Antibody design against a bacterial ASCH domain-containing protein

A tyrosine on a helix, with a cysteine beside it, marked the site where an antibody Fv was modelled against a bacterial ASCH domain-containing protein. The site extended across neighbouring strands and loops bearing both acidic and basic side chains. None of these antibodies was made or assayed, so all structures and effects on binding are predictions.

Target sequence: MKTAHLVILKRPYLAAILAGSKTVEFRLTKDRRAPFGCVKSGHTLYLKQSSGPVLATATVARVHTEENLTPARIRELKSCYNNEIQGPDTYWAARENANYATLIWLKDIKKIPPRTIQKTDQRPWVVLTEKENFGLL

Starting antibody: VH: EVQLQQSGTVLARPGTSVKMSCKASGYLFDVELMHWVKQRPGQGLEWIGSINPKNGKTNYKQKFKGKAKLTAVTSASTAYMEVNSLTNEDSAVYYCTRDKGNGRLDYWGQGTLVTVSA VL: DIQMTQTTSSLSASLGDRVTIGCRASQDISNFLNWYQQKPDGAVRLLIYYASRLQSGVPSRFSGSGSGTHFSLTISNLEQEDIGTYFCHQGYDYPLTFGSGTKLEIK

Co-folded model of the target and the binder:
């Protein structure tokens, strides 16, 4: 089986994915960390509402990554893709100095019965392993 | 405005190779996949493969592996396709097309006609 | 490979008519279904993506519906410029595949 991920999303973004209006998941980070370099086509995403349960799964259709970003490049990405990303202006403004971008095209969005998991850390993205998978695998 | 401008008609002999080009403008060339599609005279559309212009990674329909070679030069915003060992079966119009995501082929080049004759 | 089937190979209709073109996928492709128009001169353009979303610049008389395995394209108030061949296409999984096309002619 391909690698799987736990993806933490605020309620409006997860709702947009479920409604089909948000077709690209997008992460900007200052440091090299997940999802940058960790996600490939065919990986499974467990979509968790922030402060809530896992509500859905998705399959990664395609990944695009960039590093050494500039504010000008980030504005280009917003201009070209925000219709698919559905990020508010405040999201983009808070990340104007990011160095790493990960664009993830989604497919096979499937609602699942809500699953509560035990997670006490603040990581917004977790690559699941045999030892750390919150019972999802 | 997004535009894909393809190279001109090719008249070729069997057994030779042809390399055709697709020059892009009006979008982020190094982000979006480029696809190539074949159409034989009087026939439908057949997907050849795709290329990621930033890193050169390709995916091919099985029958075109080893037959077609996709490349891209990001500094020139140009994708290329080379078709080798030409036969009459390779006589077709070849299109380049931009993938906006999930197979949404939203802009197409005008096509390059390749005619292979002895 | 996912097969895309358009059973109608050609249609003849009058100006102002409403026509519907069907397309069937050999497996569930969700809403990753696109419709393309090929003009007689060979030019191809996208009409509908994600089964029902209208591409920018395409007249609203074009509409798409369906999900899973059964899809349709509807052209209302047919105009002379609508002459051409219409292809369905799945963007769900490689290799990407097209239906065989439906040629539309005006009487």

Residues are numbered sequentially along each chain, not by an antibody numbering scheme. Each variant was compared with the parent sequence, meaning the best design at that point.

Changing light-chain arginine 53 to serine was strongly disfavored by the calculation. In CDR-L2, the arginine had hydrogen-bonded to the backbone of target Gly20. The variant could not be placed reliably, but serine was probably too short to reach that loop.

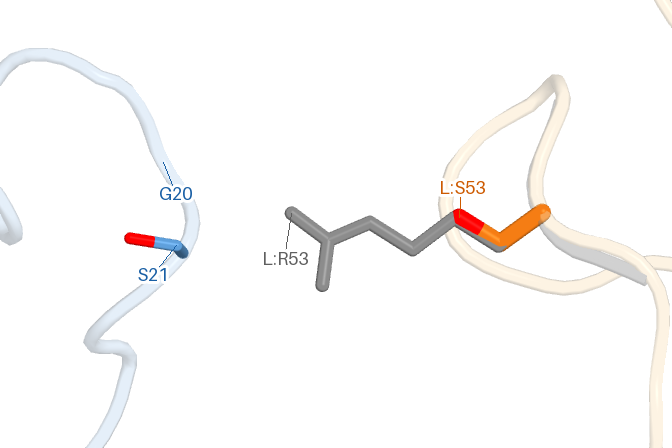
Light-chain arginine 53 (gray) to serine (orange), overlaid on the parent pose, with target Gly20 and Ser21 (blue). Here and below, any dashes link polar atoms that lie close in one sampled model; only those that persist from model to model count as bonds in the text.

Heavy-chain valine 31 to isoleucine was predicted to diminish binding sharply. This CDR-H1 valine had nestled against target His64 and Tyr81 while its backbone hydrogen-bonded to target Arg62. No dependable pose emerged, which may mean the space could not take an extra carbon.

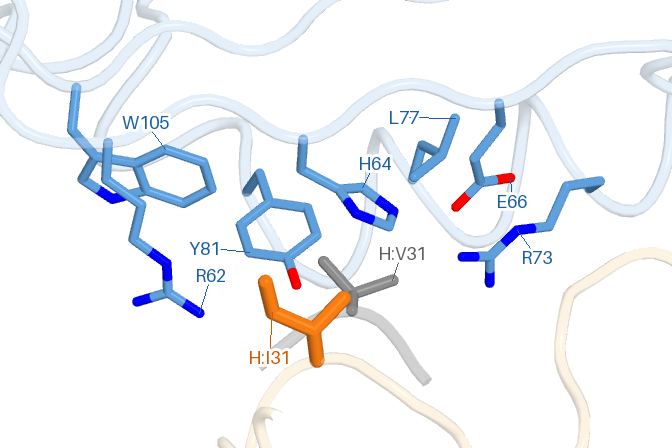
Heavy-chain valine 31 to isoleucine, among target residues including Arg62, His64, Leu77 and Tyr81.

Replacing heavy-chain glycine 101 with tyrosine was predicted to be highly damaging. The glycine, in CDR-H3, had only grazed target Trp105, and the variant's placement was uncertain. The loop may have needed glycine's small size or its unusual backbone freedom.

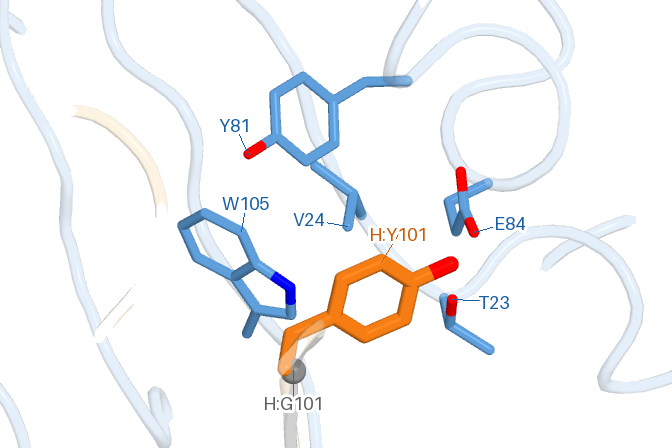
Heavy-chain glycine 101 to tyrosine, overlaid on the parent pose near target Thr23, Tyr81, Glu84 and Trp105.

Heavy-chain leucine 28 to phenylalanine, paired with light-chain aspartate 93 to asparagine, was heavily disfavored by the calculation. The CDR-H1 leucine had rested on target Glu76 and Cys80, and the CDR-L3 aspartate had formed a salt bridge with target Lys107. Added bulk or lost charge could have been responsible, but the edits were not separated and the resulting pose was unreliable.

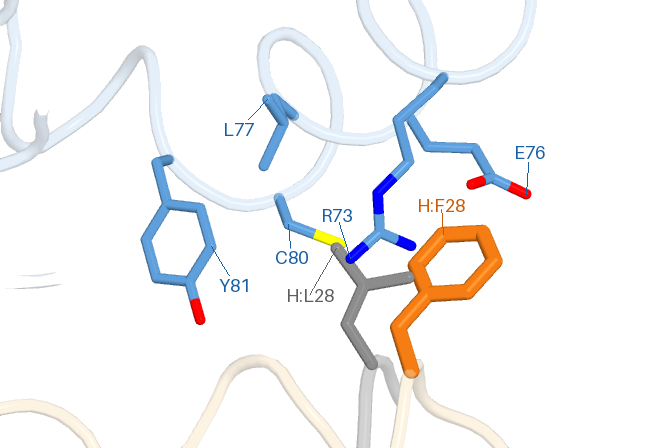
Heavy-chain leucine 28 to phenylalanine, overlaid on the parent pose near target Glu76, Leu77 and Cys80.

Heavy-chain asparagine 52 to aspartate was predicted to boost binding. The CDR-H2 asparagine had scarcely met target Arg62, whereas aspartate formed a salt bridge with it. Heavy-chain Lys54 also came to rest against target His64. Adding a complementary charge with almost no change in shape plausibly explained the gain, and this variant became the parent sequence.

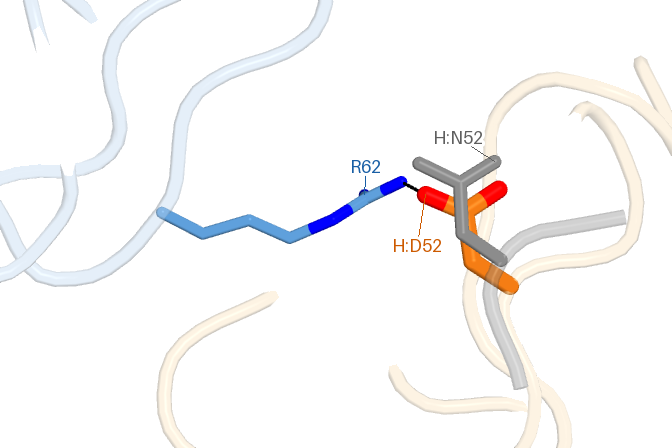
Heavy-chain asparagine 52 to aspartate, with target Arg62.

Changing light-chain tyrosine 92 to tryptophan was predicted to diminish binding. At this CDR-L3 position, tryptophan kept the backbone hydrogen bond to target Lys107 and the packing against target Asp108, and added packing against that lysine. However, tyrosine's hydrogen bond to target Asp108 disappeared, suggesting that the hydroxyl was worth more than a larger ring.

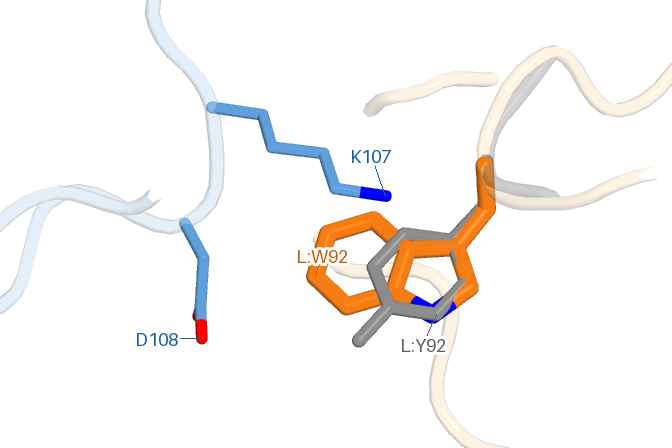
Light-chain tyrosine 92 to tryptophan, with target Lys107 and Asp108.

Heavy-chain aspartate 30 to serine was predicted to be tolerated, with no clear change. The CDR-H1 aspartate had formed a salt bridge with target Arg73 but also lay near the like charge of target Glu66. Serine only brushed target His64 and Arg73, and heavy-chain Leu28 lost contact with target Leu77. Removing an attraction and a repulsion together may have balanced out. The edit was not kept.

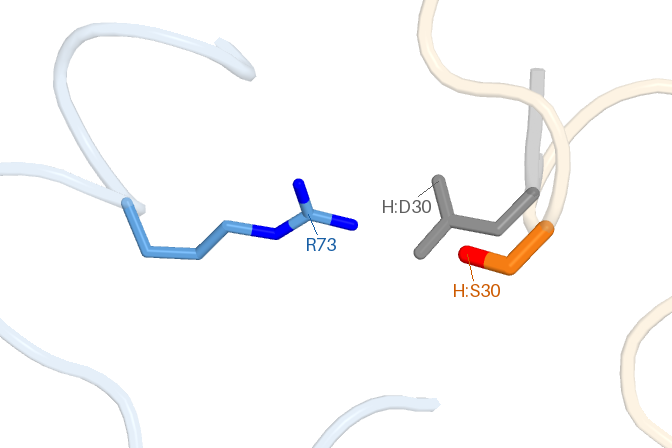
Heavy-chain aspartate 30 to serine, with target Arg73.

A variant combining heavy-chain glutamate 32 to phenylalanine with light-chain phenylalanine 32 to glutamate was favored by the calculation. In CDR-H1, glutamate had packed against and hydrogen-bonded to target Tyr81, while the new ring lay on both Cys80 and Tyr81. In CDR-L1, phenylalanine had leaned on target Lys107, while the new glutamate made only glancing contacts there.

Elsewhere, heavy-chain Val31 gained a backbone hydrogen bond to target Tyr81, heavy-chain Leu28 lost its packing against target Leu77, and heavy-chain Asp52 lost its salt bridge. Better hydrophobic coverage of the helix may have outweighed the losses, although neither edit was tried alone. Both entered the parent sequence.

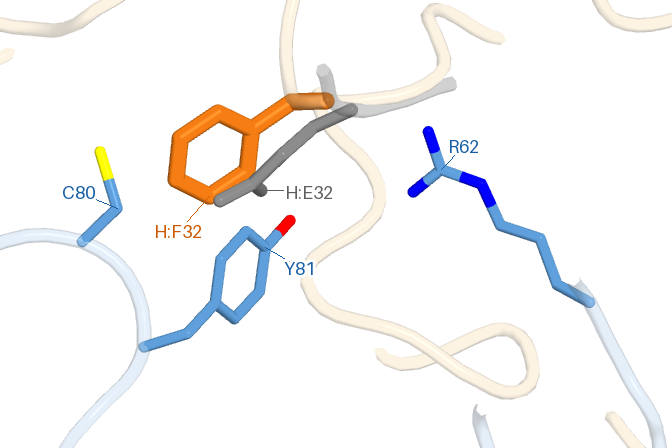
Heavy-chain glutamate 32 to phenylalanine, with target Arg62, Cys80 and Tyr81.

Heavy-chain asparagine 102 to threonine was predicted to be severely damaging. The CDR-H3 asparagine had hydrogen-bonded to the backbone of target Leu106, and threonine instead sat against target Ala61 and Trp105. The shorter, branched side chain apparently could not reproduce the amide's bond to the strand, and packing seemed a poor substitute.

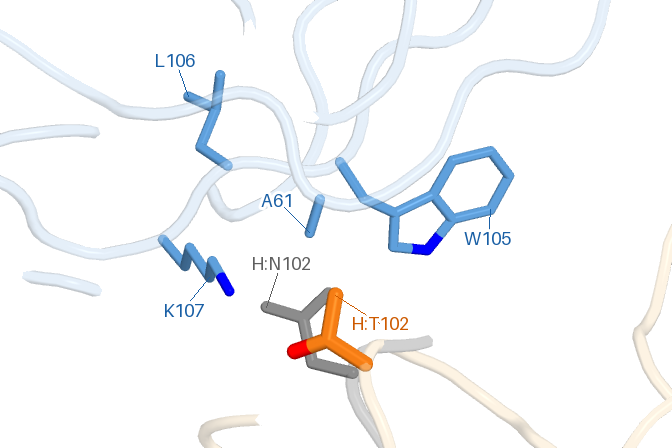
Heavy-chain asparagine 102 to threonine, with target Ala61, Trp105, Leu106 and Lys107.

Light-chain tyrosine 50 to phenylalanine was predicted to be advantageous and was carried forward. Both rings lay against target Thr23 from CDR-L2, so the contacts did not explain the gain. One possibility is that the hydroxyl had been partly shielded from water without finding a bonding partner.

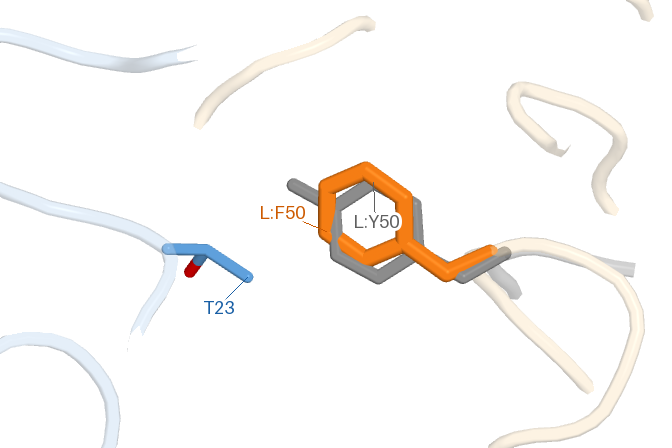
Light-chain tyrosine 50 to phenylalanine, with target Thr23.

Together, heavy-chain leucine 28 to glycine and heavy-chain leucine 33 to phenylalanine were disfavored by the calculation. Glycine gave up the packing against target Glu76 and Cys80, while position 33, also in CDR-H1, moved from target Arg62 to Trp105. The pose shifted, and heavy-chain Val31 traded its contacts with target Arg62 and His64 for one with Cys80. Heavy-chain Asp30 gained a backbone hydrogen bond to target Arg73 and exchanged one acidic neighbour, target Glu66, for another, Glu76. One or both leucines may have helped seat the loop.

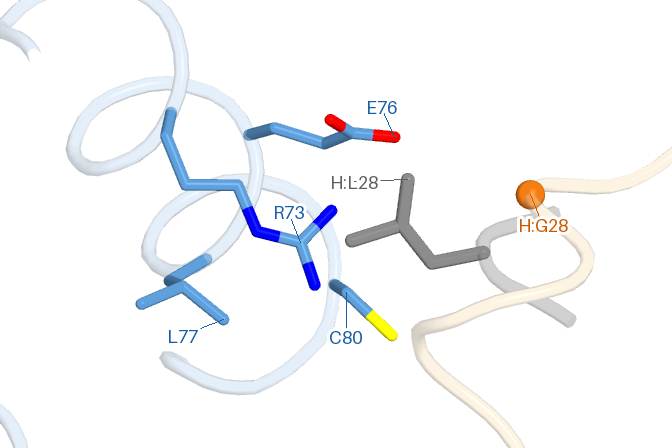
Heavy-chain leucine 28 to glycine, with target Arg73, Glu76, Leu77 and Cys80.

Heavy-chain aspartate 99 to tyrosine was predicted to diminish binding greatly. The aspartate had made only marginal contact with target Tyr81, and the variant had no trustworthy pose, so direct contacts offered little explanation. The aspartate may instead have supported the shape of CDR-H3.

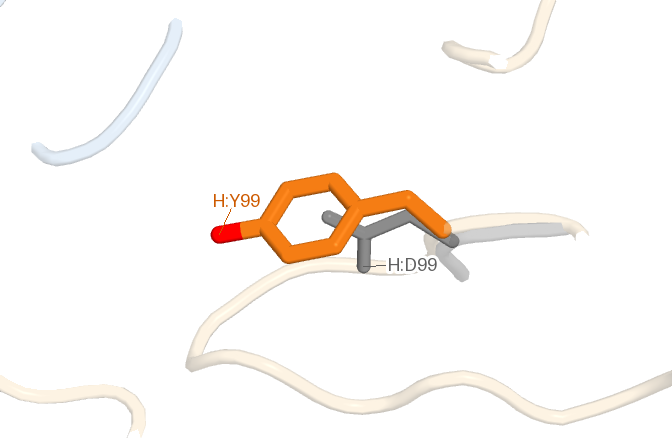
Heavy-chain aspartate 99 to tyrosine, overlaid on the parent pose, with no target residue near enough to draw.

Combining heavy-chain leucine 33 to tyrosine with light-chain tyrosine 92 to arginine was strongly disfavored by the calculation. The leucine had lain against target Arg62, and the original tyrosine had engaged target Lys107 and Asp108. The complex could not be modelled with confidence. Crowding at the first position or repulsion from target Lys107 at the second were both possible causes.

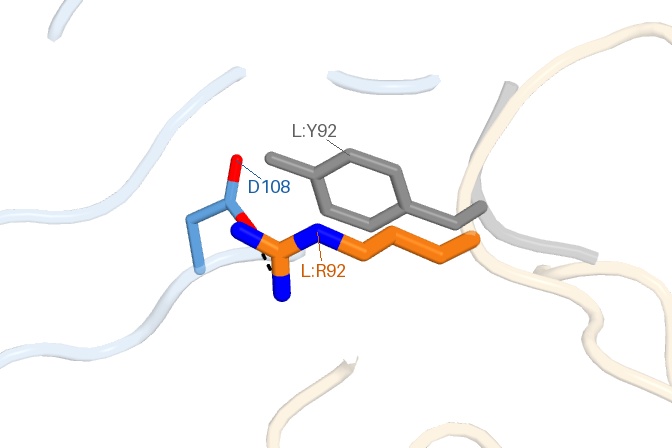
Light-chain tyrosine 92 to arginine, with target Asp108.

Heavy-chain lysine 100 to arginine was predicted to leave binding about the same. In the parent sequence, this CDR-H3 lysine formed a salt bridge with target Glu84, hydrogen-bonded to the backbone of target Cys80 and lay along target Tyr81. Its own backbone bonded to target Tyr81 and Trp105. Arginine lost the Tyr81 contacts but kept the others and added packing against Glu84, suggesting that either long, positive side chain could serve. Lysine was retained.

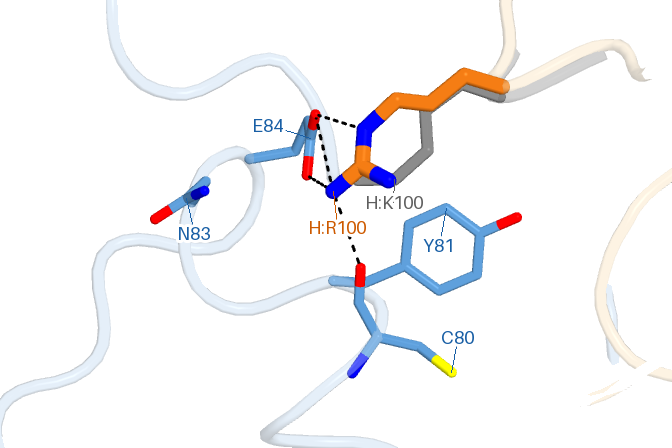
Heavy-chain lysine 100 to arginine, with target Cys80, Tyr81, Asn83 and Glu84.

Changing heavy-chain lysine 100 to leucine was predicted to be very damaging. Leucine touched target Glu84 and kept the backbone bond to target Trp105, but lost the salt bridge and the contacts with target Cys80 and Tyr81. Heavy-chain Val31 also parted from target Leu77. Set beside the arginine result, this pointed to a need for a charged hydrogen-bond donor.

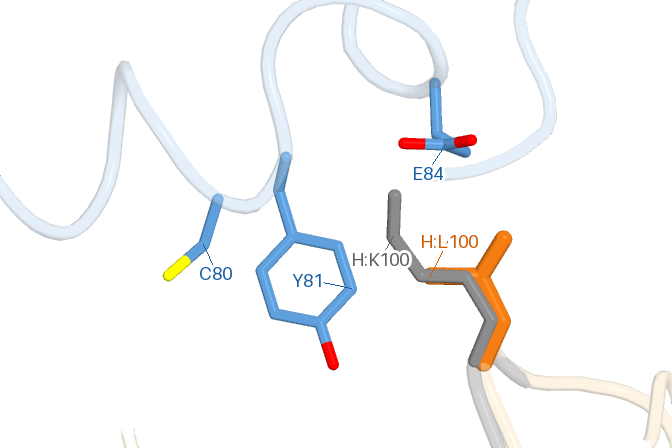
Heavy-chain lysine 100 to leucine, with target Cys80, Tyr81 and Glu84.

Heavy-chain phenylalanine 32 to leucine, with heavy-chain aspartate 52 to tryptophan, was predicted to diminish binding steeply. The phenylalanine had covered target Cys80 and Tyr81, while the aspartate by then only skimmed target Arg62. With two edits and no credible pose, the loss of one ring could not be distinguished from crowding by another.

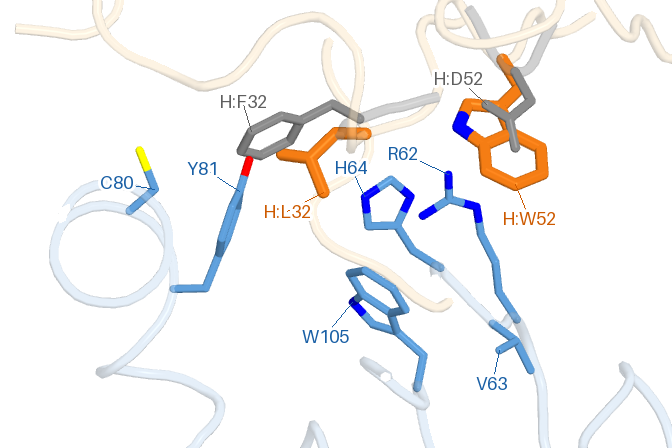
Heavy-chain phenylalanine 32 to leucine and aspartate 52 to tryptophan, near target Arg62, His64, Cys80, Tyr81 and Trp105.

The best design carried heavy-chain asparagine 52 to aspartate and glutamate 32 to phenylalanine, plus light-chain phenylalanine 32 to glutamate and tyrosine 50 to phenylalanine. The calculation strongly favored it over the starting antibody, and its interface was predicted with confidence.

Final antibody: VH: EVQLQQSGTVLARPGTSVKMSCKASGYLFDVFLMHWVKQRPGQGLEWIGSIDPKNGKTNYKQKFKGKAKLTAVTSASTAYMEVNSLTNEDSAVYYCTRDKGNGRLDYWGQGTLVTVSA VL: DIQMTQTTSSLSASLGDRVTIGCRASQDISNELNWYQQKPDGAVRLLIYFASRLQSGVPSRFSGSGSGTHFSLTISNLEQEDIGTYFCHQGYDYPLTFGSGTKLEIK

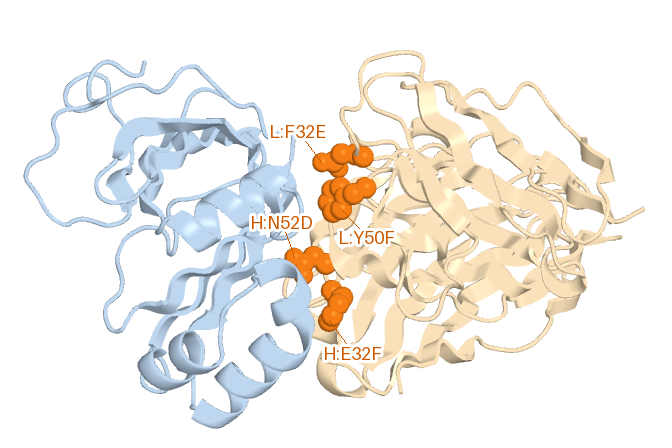
The final complex, with the target pale blue, the antibody pale orange and side chains that differ from the start as orange spheres.

The predictions favored a binder that covered the target's helical patch from Glu76 to Tyr81 with closely fitted hydrophobic side chains, here heavy-chain Leu28, Val31 and Phe32. In heavy-chain CDR-H3, they favored lysine or arginine at 100, joining Arg104 in pairing with target Glu84, and asparagine at 102 to bond with the backbone of target Leu106. On the light chain, they favored Phe50 against target Thr23, Arg53 reaching the backbone of target Ala19 and Gly20, and Tyr92 bonding to target Asp108. Aspartate was preferred to asparagine at heavy-chain position 52, although its salt bridge did not persist, and heavy-chain position 30 accepted aspartate or serine.

The predictions argued against enlarging heavy-chain Val31, putting tyrosine in place of heavy-chain Asp99 or Gly101, and trading well-placed hydrogen bonds for packing alone. Aromatic residues at heavy-chain positions 28, 33 and 52 also appeared only in disfavored variants, though always alongside a second edit.